# Interface variants of a minibinder against a Paenibacillus protein

The target was a Paenibacillus protein containing a peptidase C-terminal archaeal/bacterial domain, and the sequence used may represent only one domain of it. The binding site spanned several strands and neighboring loops, mixing aromatic and aliphatic side chains with polar and acidic ones.

Target sequence: MLIQATIAPETSESTSNIGDMVVPFAAKMSYTFHDLYPNESIDTDAFTISSTQDIKLTLVQYPVSGSGGTANVRYNLMRNGNIVATLSVNKNYTSTNTTLTFTNAPAGTYYFRIVNQGIPDVDGNGYVN

The 63-residue starting minibinder: RYRAKALGREHWEAEEARRAELVYVLDRFAGEDPVPILQVHFGLSEAEAERLVAEYEEVKRER

Structure prediction before any mutation:
Amino acid sequence: MLIQATIAPETSESTSNIGDMVVPFAAKMSYTFHDLYPNESIDTDAFTISSTQDIKLTLVQYPVSGSGGTANVRYNLMRNGNIVATLSVNKNYTSTNTTLTFTNAPAGTYYFRIVNQGIPDVDGNGYVN
Amino acid sequence: RYRAKALGREHWEAEEARRAELVYVLDRFAGEDPVPILQVHFGLSEAEAERLVAEYEEVKRER
């Protein structure tokens, strides 16, 4: 089930607070997580591809502030409730990102099930264009 | 005791939530050059990131 991810630009004439700032959004799917505990998982929004193509997930991940250690996160590509592919990233990405490529995925609706399989609590952001 | 929030579709689709996440990231990496940070984390163009950083700094100065 796909909900429109694009937000129309909003005029921001006010300088009074951060609530007036307009942040662009154009990805097929994006997600954020904070304080994801070891062995916890989240599911992202679903997204649809209309033809066989590569699915590319661009992401950052890192331990919560003050924690230290290395983020170790599993990204399960889901379709019809089943894992159809999986990749793990066992490295911190903060000032650089990484892209996971799932090649030749058939047309259909997908989401990611993201699992913290490491030791520290983690934050992260990602998107599929 | 602080648990991960399940930040799903409703959260990210809301303009307020996107702004809050941008602020969170800029605060978290305050010692870094903010323009590349926004580009890396959110896939923004340099121009978009520069504008948002300027707005963030203006609001933060007011507080």

All structures and binding outcomes described here were computed, and none was measured in an assay. A script chose the swaps, and each variant was built on and compared with the baseline, the best design up to that point. Swaps always refer to binder positions.

## 1. F42M and E55P

With F42M and E55P, predicted affinity fell sharply. The binder's Phe42 had grazed target Asn125 and Tyr127, while its Glu55 had rested against target Met21. The variant could not be placed reliably. Proline may have disrupted helix 4, although its effect was not separated from that of the methionine.

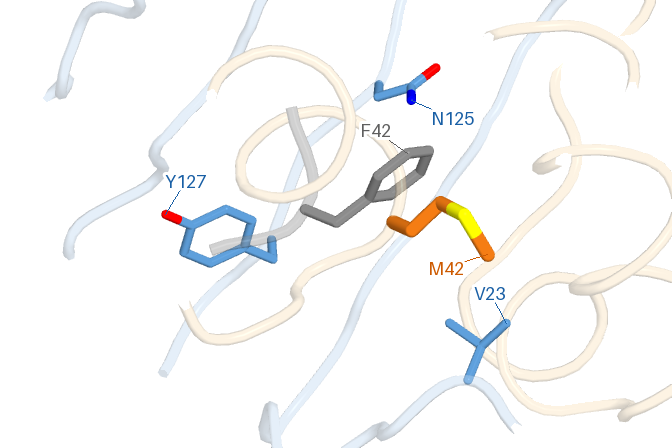
F42M overlaid on the baseline pose, with the old side chain gray, the new one orange, and target Val23, Asn125 and Tyr127 blue. Here and below, any dashes link polar atoms that lie close in one sampled model; only those that persist from model to model count as bonds in the text.

## 2. F29M and L44V

F29M with L44V was predicted to be severely damaging. Both positions lay in binder loops, with Phe29 against target Tyr62 and Thr94, and Leu44 against target Pro24. No dependable binding arrangement emerged, perhaps because removing a ring and shortening an aliphatic side chain loosened two separate patches.

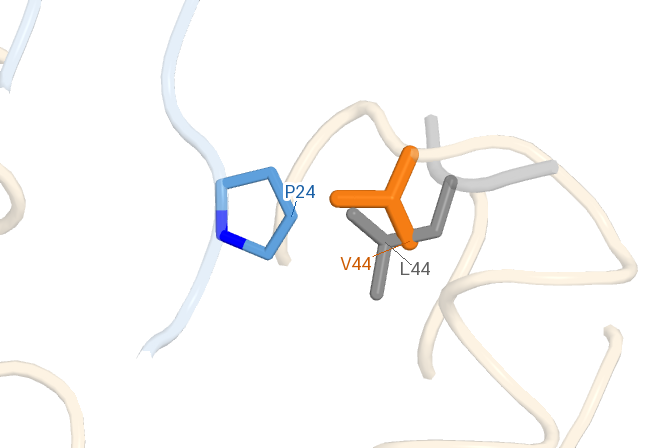
L44V superimposed on the baseline pose beside target Pro24.

## 3. W12L and L22Q

W12L and L22Q together were expected to hurt greatly. Trp12, in binder helix 1, had contacted target Phe25 and hydrogen-bonded to Ser30, while the binder's Leu22 had covered target Met21 and Val23. Leucine cannot replace the indole's hydrogen bond, and glutamine suits nonpolar neighbors poorly. Either could have mattered, but the variant's placement was too uncertain to tell.

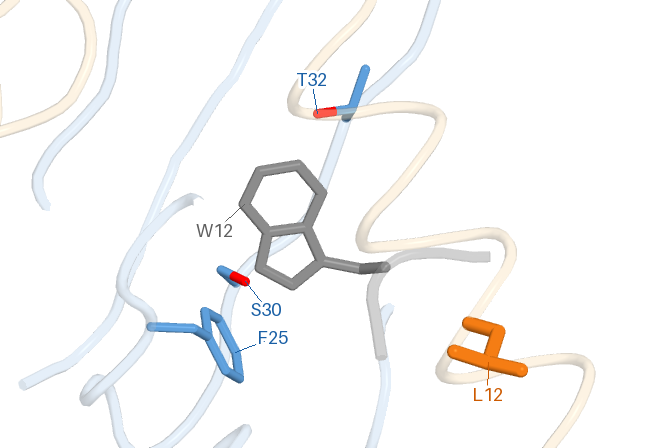
W12L on the baseline pose, with target Phe25, Ser30 and Thr32.

## 4. G43L and L52F

G43L and L52F were predicted to be tolerated, with no clear gain, and were not kept. The new loop leucine reached target Ala27, Tyr127 and Asn129, where glycine had only brushed Tyr127. Binder position 52 exchanged target Met21 and Val23 for Phe25. As the binder shifted, its Arg18 left target Phe25 and its Leu22 left target Met21, so gains and losses may have balanced.

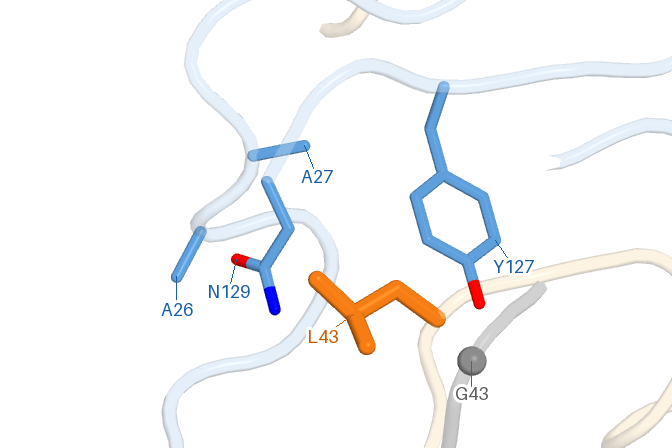
G43L beside target Ala26, Ala27, Tyr127 and Asn129.

## 5. R1H and R19G

R1H with R19G lowered predicted affinity steeply. The binder's Arg1 had only skimmed target Tyr37, but its Arg19 had lain against target Gly19 and Met21 and hydrogen-bonded to their backbones. Glycine removed that side chain and may also have destabilized helix 2. No convincing complex was obtained.

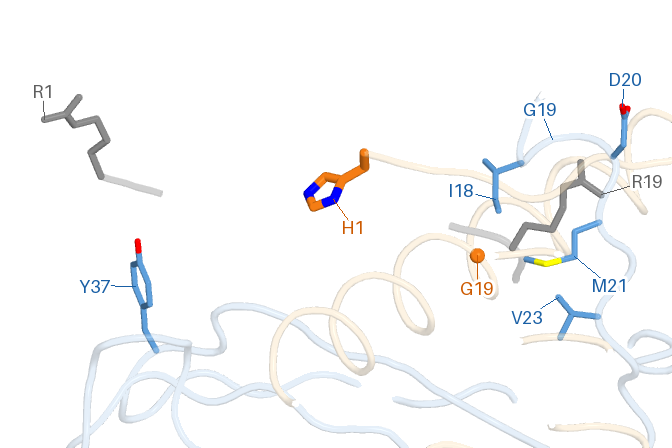
R19G and R1H on the baseline pose, with target residues including Gly19, Met21 and Tyr37.

## 6. R19E and V40R

Combining R19E and V40R was predicted to be highly damaging, and the binding mode became uncertain. Glutamate could not donate the hydrogen bonds that binder Arg19 had made. Val40, in binder helix 3, had fitted against target Ser95, Thr96 and Asn97, a loop that may accommodate a long, charged arginine poorly.

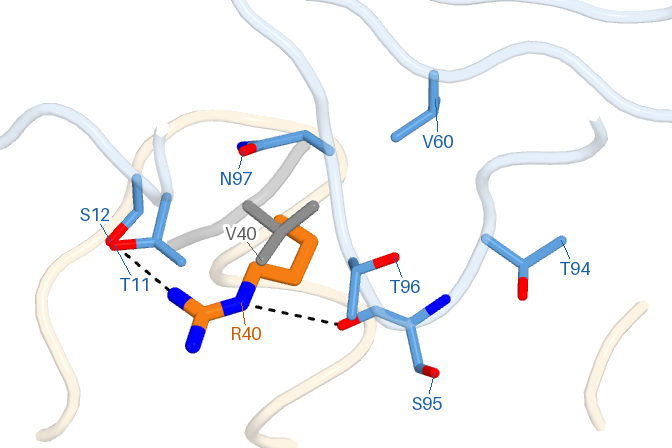
V40R with target residues including Val60, Ser95, Thr96 and Asn97.

## 7. R3I, R28L, L52F and E58R

After R3I, R28L, L52F and E58R, predicted affinity fell far below the baseline. The binder's Arg3 had formed a salt bridge with target Glu40, and its Arg28 had met target Tyr62 and Ser65 while hydrogen-bonding to the Pro63 backbone. Binder Glu58 had no stable partner, and L52F had been tolerated in variant 4. The lost arginines were therefore plausible causes, though no reliable model supported this.

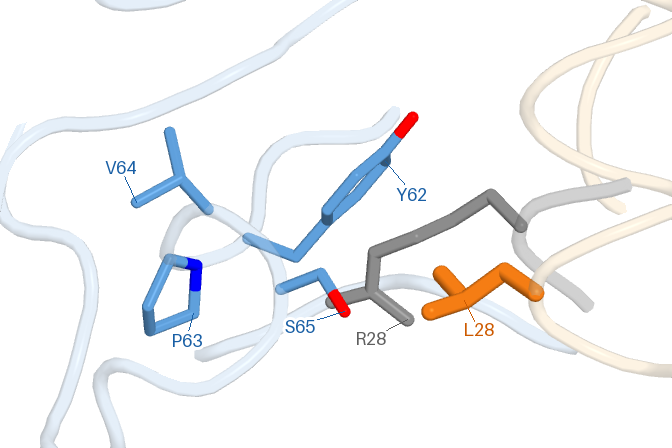
R28L overlaid on the baseline pose near target Tyr62, Pro63, Val64 and Ser65.

## 8. I37L and E62Y

I37L and E62Y left predicted affinity essentially unchanged and were not retained. In binder helix 3, Ile37 had leaned on target Ser95, whereas leucine only just reached Thr94. The binder's Glu62 had lightly touched target Ser16, and tyrosine found no lasting partner. Neither original contact appeared essential.

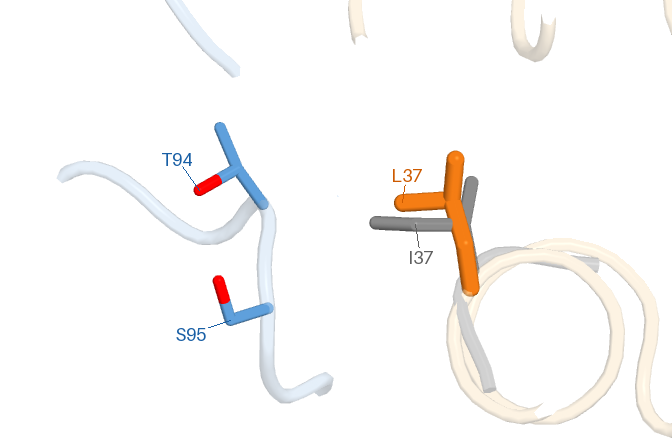
I37L next to target Thr94 and Ser95.

## 9. R3M, E15K, L22F and E55R

R3M, E15K, L22F and E55R were predicted to be neutral overall, so the starting design remained the baseline. The binder moved, and none of the new side chains engaged the target steadily. The salt bridge to target Glu40 disappeared, as did these positions' contacts with target Met21 and Val23, while binder Phe42 settled against target Asn125. The contacts did not explain why the losses cost so little.

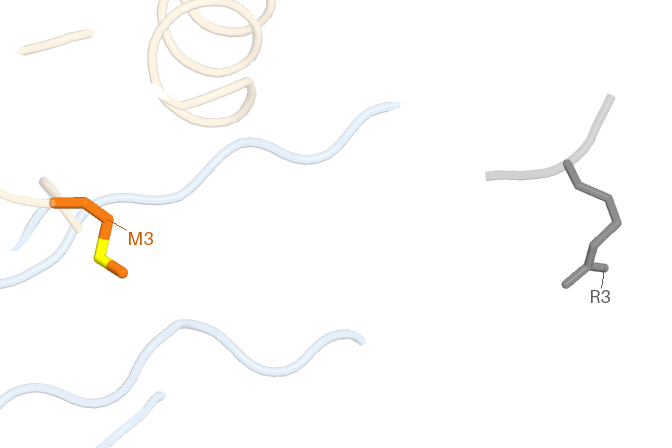
R3M with the old binder laid onto the new pose and no target residue near enough to draw.

## 10. L7P and H11L

With L7P and H11L, predicted affinity rose, and the variant became the baseline. The binder's loop residue Leu7 had contacted target Thr32, but proline had no persistent partner, nor did either residue at binder position 11. The pose shifted, and binder Arg3 left target Tyr37. These contacts did not account for the gain, which might have reflected a stiffer loop or a more stable helix 1.

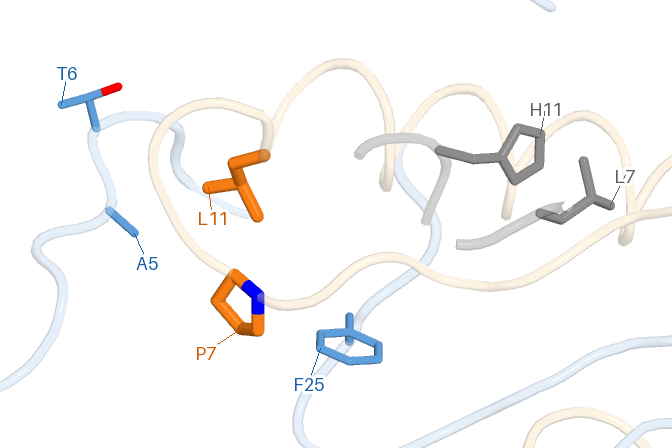
L7P and H11L with the old binder laid onto the new pose, alongside target Ala5, Thr6 and Phe25.

## 11. F29E, I37E, H41F and E48S

F29E, I37E, H41F and E48S were expected to hurt badly, and gave no trustworthy pose. The binder's His41 had sat against target Val60 and Tyr62 and hydrogen-bonded to the Thr94 backbone, a bond phenylalanine cannot make. The glutamates replaced nonpolar groups facing target Tyr62, Thr94 and Ser95, probably making this patch costlier to bury. Serine also shortened the side chain facing target Pro24.

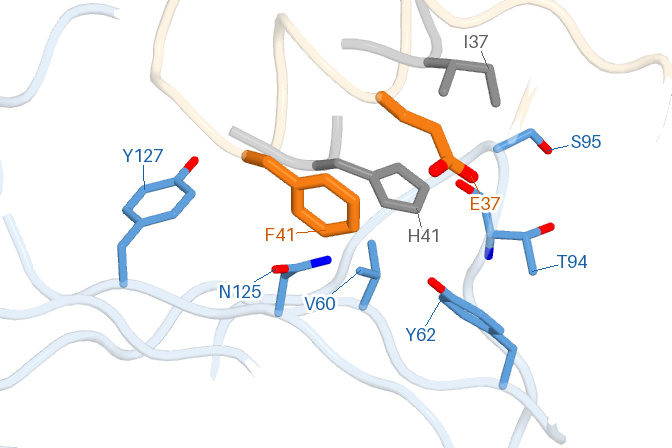
H41F and I37E on the baseline pose, with target residues including Val60, Tyr62, Thr94 and Ser95.

## 12. A4E, L11A, Y24L and V40M

A4E, L11A, Y24L and V40M produced a large fall in predicted affinity and an unresolved binding mode. Binder Ala4 and Leu11 had made little or no target contact. Its Tyr24, however, had touched target His34 and Asp123, hydrogen-bonding to the latter. Losing that hydroxyl and ring, or crowding the target's Ser95–Asn97 loop with methionine, could explain the result.

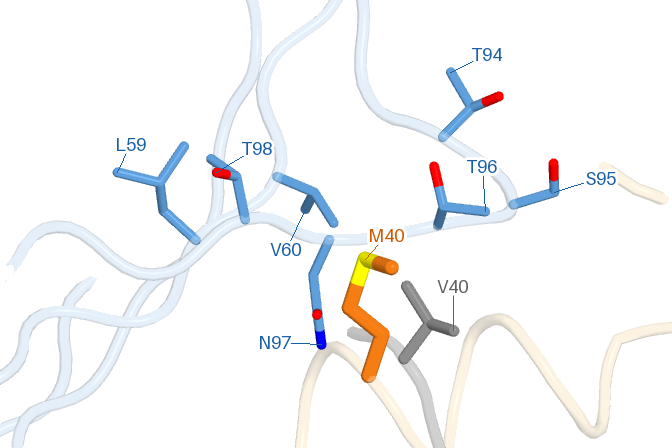
V40M superimposed on the baseline pose, with target residues including Ser95, Thr96 and Asn97.

## 13. R19Q, E21A, F42N and R51Q

R19Q, E21A, F42N and R51Q were predicted to be strongly damaging. The binder's Arg19 had hydrogen-bonded to the backbone of target Ile18, Gly19 and Met21, and its Glu21 to target His34, whereas its Phe42 and Arg51 had made only glancing contacts. Shorter side chains may have cost helix 2 those polar links, but the new complex was too uncertain to interpret.

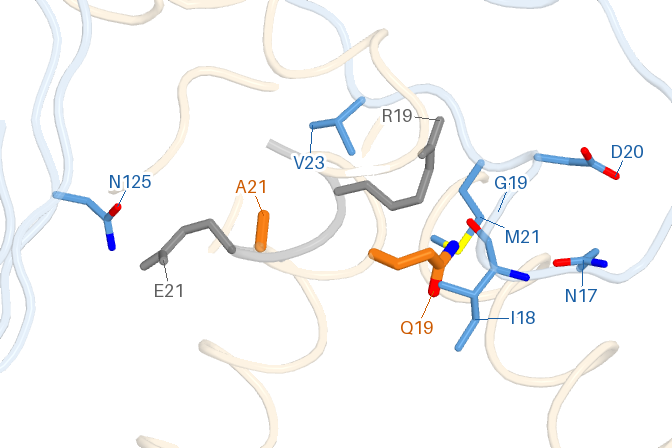
R19Q and E21A on the baseline pose, with target residues including Ile18, Gly19, Met21 and Asn125.

## 14. F42L and E58D

Following F42L and E58D, predicted affinity fell markedly, and the binder could not be positioned with confidence. Its Phe42 had only brushed target Asn125 and Tyr127, and its Glu58 had lacked a consistent partner. The contacts offered no explanation for so large an effect from fairly conservative swaps.

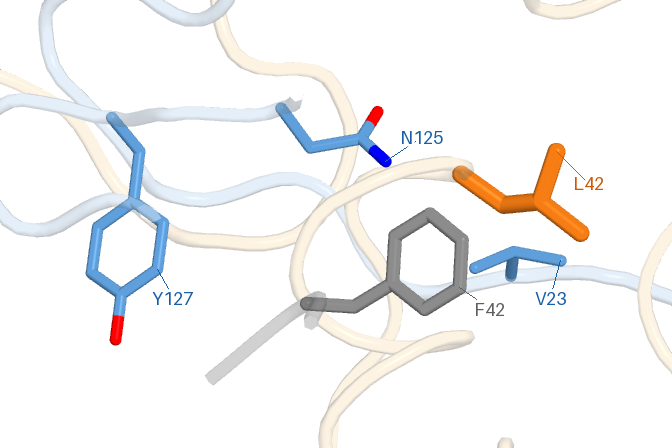
F42L overlaid on the baseline pose beside target Val23, Asn125 and Tyr127.

## 15. Y2F and R3E

Y2F with R3E was expected to hurt substantially, and yielded no credible placement. In the baseline's N-terminal loop, Tyr2 had no regular target contact and Arg3 lay against target Ile42. Reversing the charge may have introduced repulsion from acidic target residues in that region, such as Glu40 and Asp43.

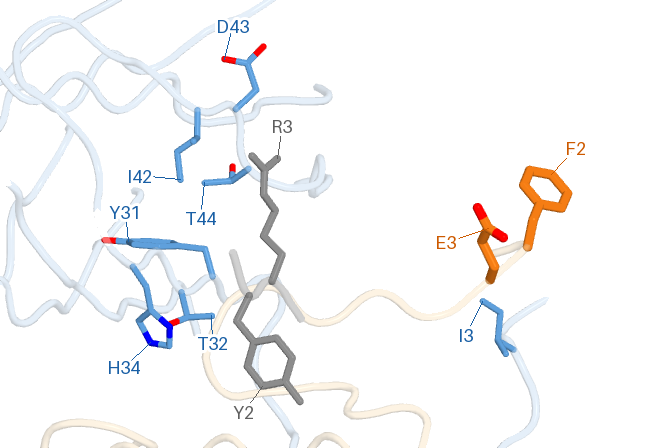
R3E and Y2F on the baseline pose, with target residues including His34, Ile42 and Asp43.

## 16. E15P and F42T

E15P and F42T were predicted to be advantageous, and both were carried forward. Binder position 15, at the start of helix 2, had no steady target contact before or after. Threonine met target Phe25, whereas phenylalanine had skimmed Asn125 and Tyr127.

In the shifted pose, binder Lys5 gained contact with target Thr44 and a salt bridge to Asp45, and binder Ala6 reached target Ile42. The binder's Arg18 and Arg19 lost some packing. Closer engagement of the binder's strand may have supplied the gain, but neither swap could be credited alone.

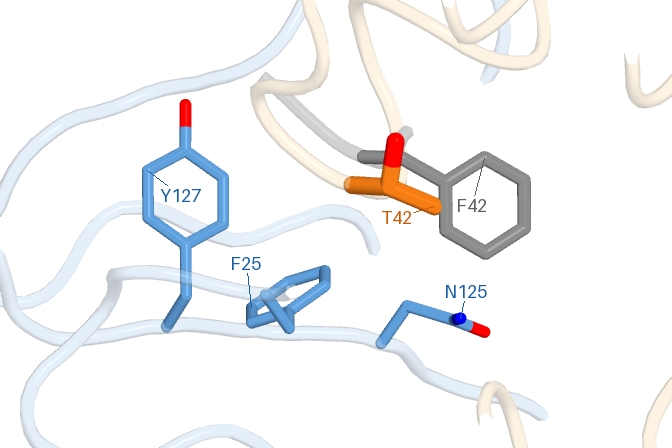
F42T with target Phe25, Asn125 and Tyr127.

## 17. E21Q and F29L

With E21Q and F29L, predicted affinity fell heavily, and no well-defined complex remained. Glutamine may have altered the hydrogen bond between binder Glu21 and target His34. Leucine kept binder position 29 nonpolar but lacked the flat ring that had lain against target Tyr62 and Thr94, possibly a shared weakness with variants 2 and 11.

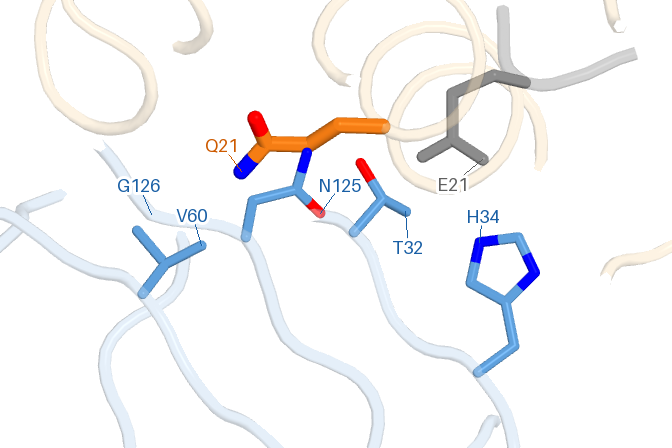
E21Q on the baseline pose, with target residues including Thr32, His34 and Asn125.

## 18. K5R, P7Q, V23R and F29G

K5R, P7Q, V23R and F29G were predicted to be very damaging, leaving the pose in doubt. The binder's Lys5 had paired with target Asp45, its Pro7 had shared a backbone hydrogen bond with target Thr32, and its Val23 had no stable target contact. Since K5R preserved the charge, losing the phenylalanine ring or disturbing the binder's fold seemed likelier causes.

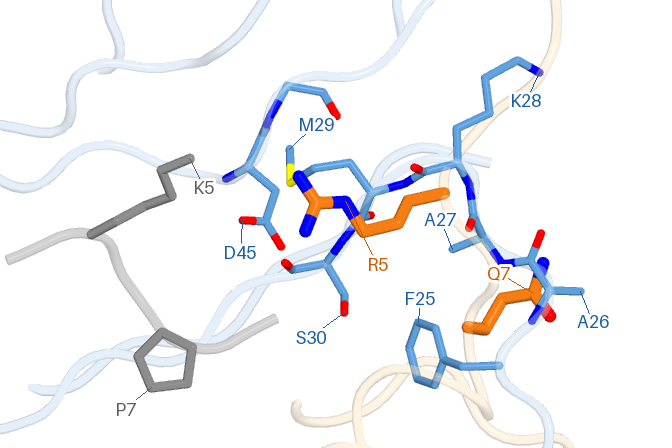
K5R and P7Q on the baseline pose, with target residues including Phe25, Ser30 and Asp45.

## 19. A6Y, E10A, A14D and T42Y

A6Y, E10A, A14D and T42Y were expected to help, and entered the baseline. Binder Ala6 had contacted target Ile42 and bonded to the Asp43 backbone, whereas tyrosine lay against target Thr32 and shared a backbone hydrogen bond with it. E10A removed a negative charge near target Asp45, plausibly relieving repulsion. Binder position 14 remained without a steady partner, while position 42 traded target Phe25 for Asn125.

The binder's N-terminus also rearranged. Its Tyr2 gained target His34, and its Arg3 gained Asp35 and Tyr37 while giving up a hydrogen bond to His34 and packing against Leu36 and Glu40. The individual contributions could not be separated.

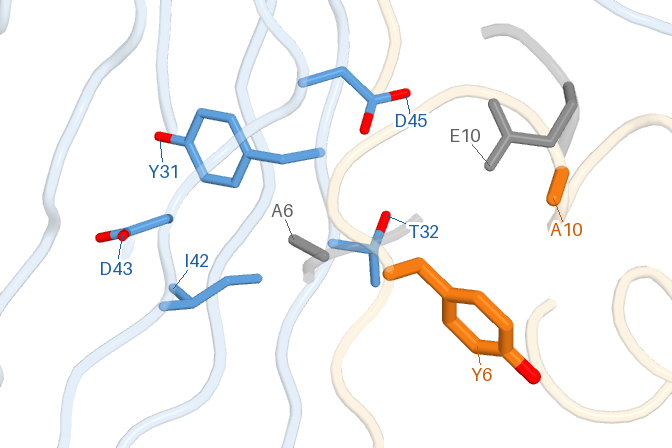
A6Y and E10A with target Tyr31, Thr32, Ile42, Asp43 and Asp45.

## The final design and the target's preferences

Variant 19 was the best design overall, with predicted affinity far above that of the start. It carried A6Y, L7P, E10A, H11L, A14D, E15P and F42Y, and its interface was modelled with confidence.

Final sequence: RYRAKYPGRALWEDPEARRAELVYVLDRFAGEDPVPILQVHYGLSEAEAERLVAEYEEVKRER

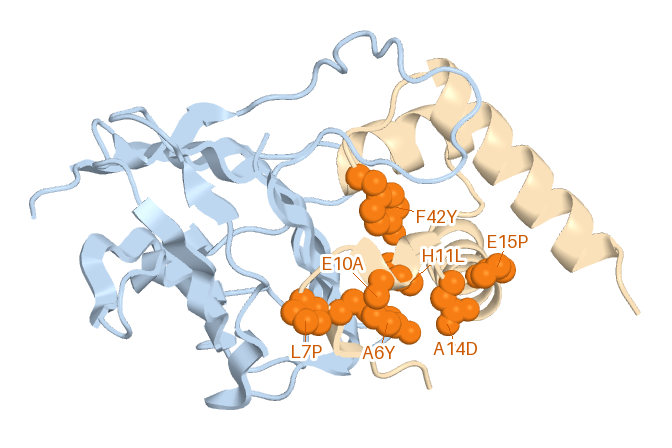
The whole final complex, with the target pale blue, the binder pale orange, and side chains that differ from the start as orange spheres.

The predictions favored a binder whose residues 4 to 8 made backbone hydrogen bonds with target Ser30, Thr32, His34 and Asp45. Positive charge appeared to suit the nearby acidic surface: binder Arg3 and Lys5 both formed salt bridges with target Glu40, and position 10 was neutral.

They also favored retaining the central contacts. In helix 2, these were polar: binder Glu21 bonded to target His34, and the binder's Tyr24 and Arg28 engaged target Asp123. Around target Tyr62 and the Thr94–Asn97 loop, the binder kept an aromatic Phe29, a compact Val40 and a hydrogen-bonding His41. Its hydrophobic Trp12 and Leu44 met target Pro24. Binder position 42 followed no simple rule, since threonine and tyrosine accompanied gains while methionine, asparagine and leucine accompanied large losses.

The predictions argued against acidic side chains at binder positions 3, 29 and 37, long ones at position 40, proline within helix 4, and replacing binder Arg19, Glu21 or Phe29. Because every variant combined swaps, these preferences remained inferences about individual positions.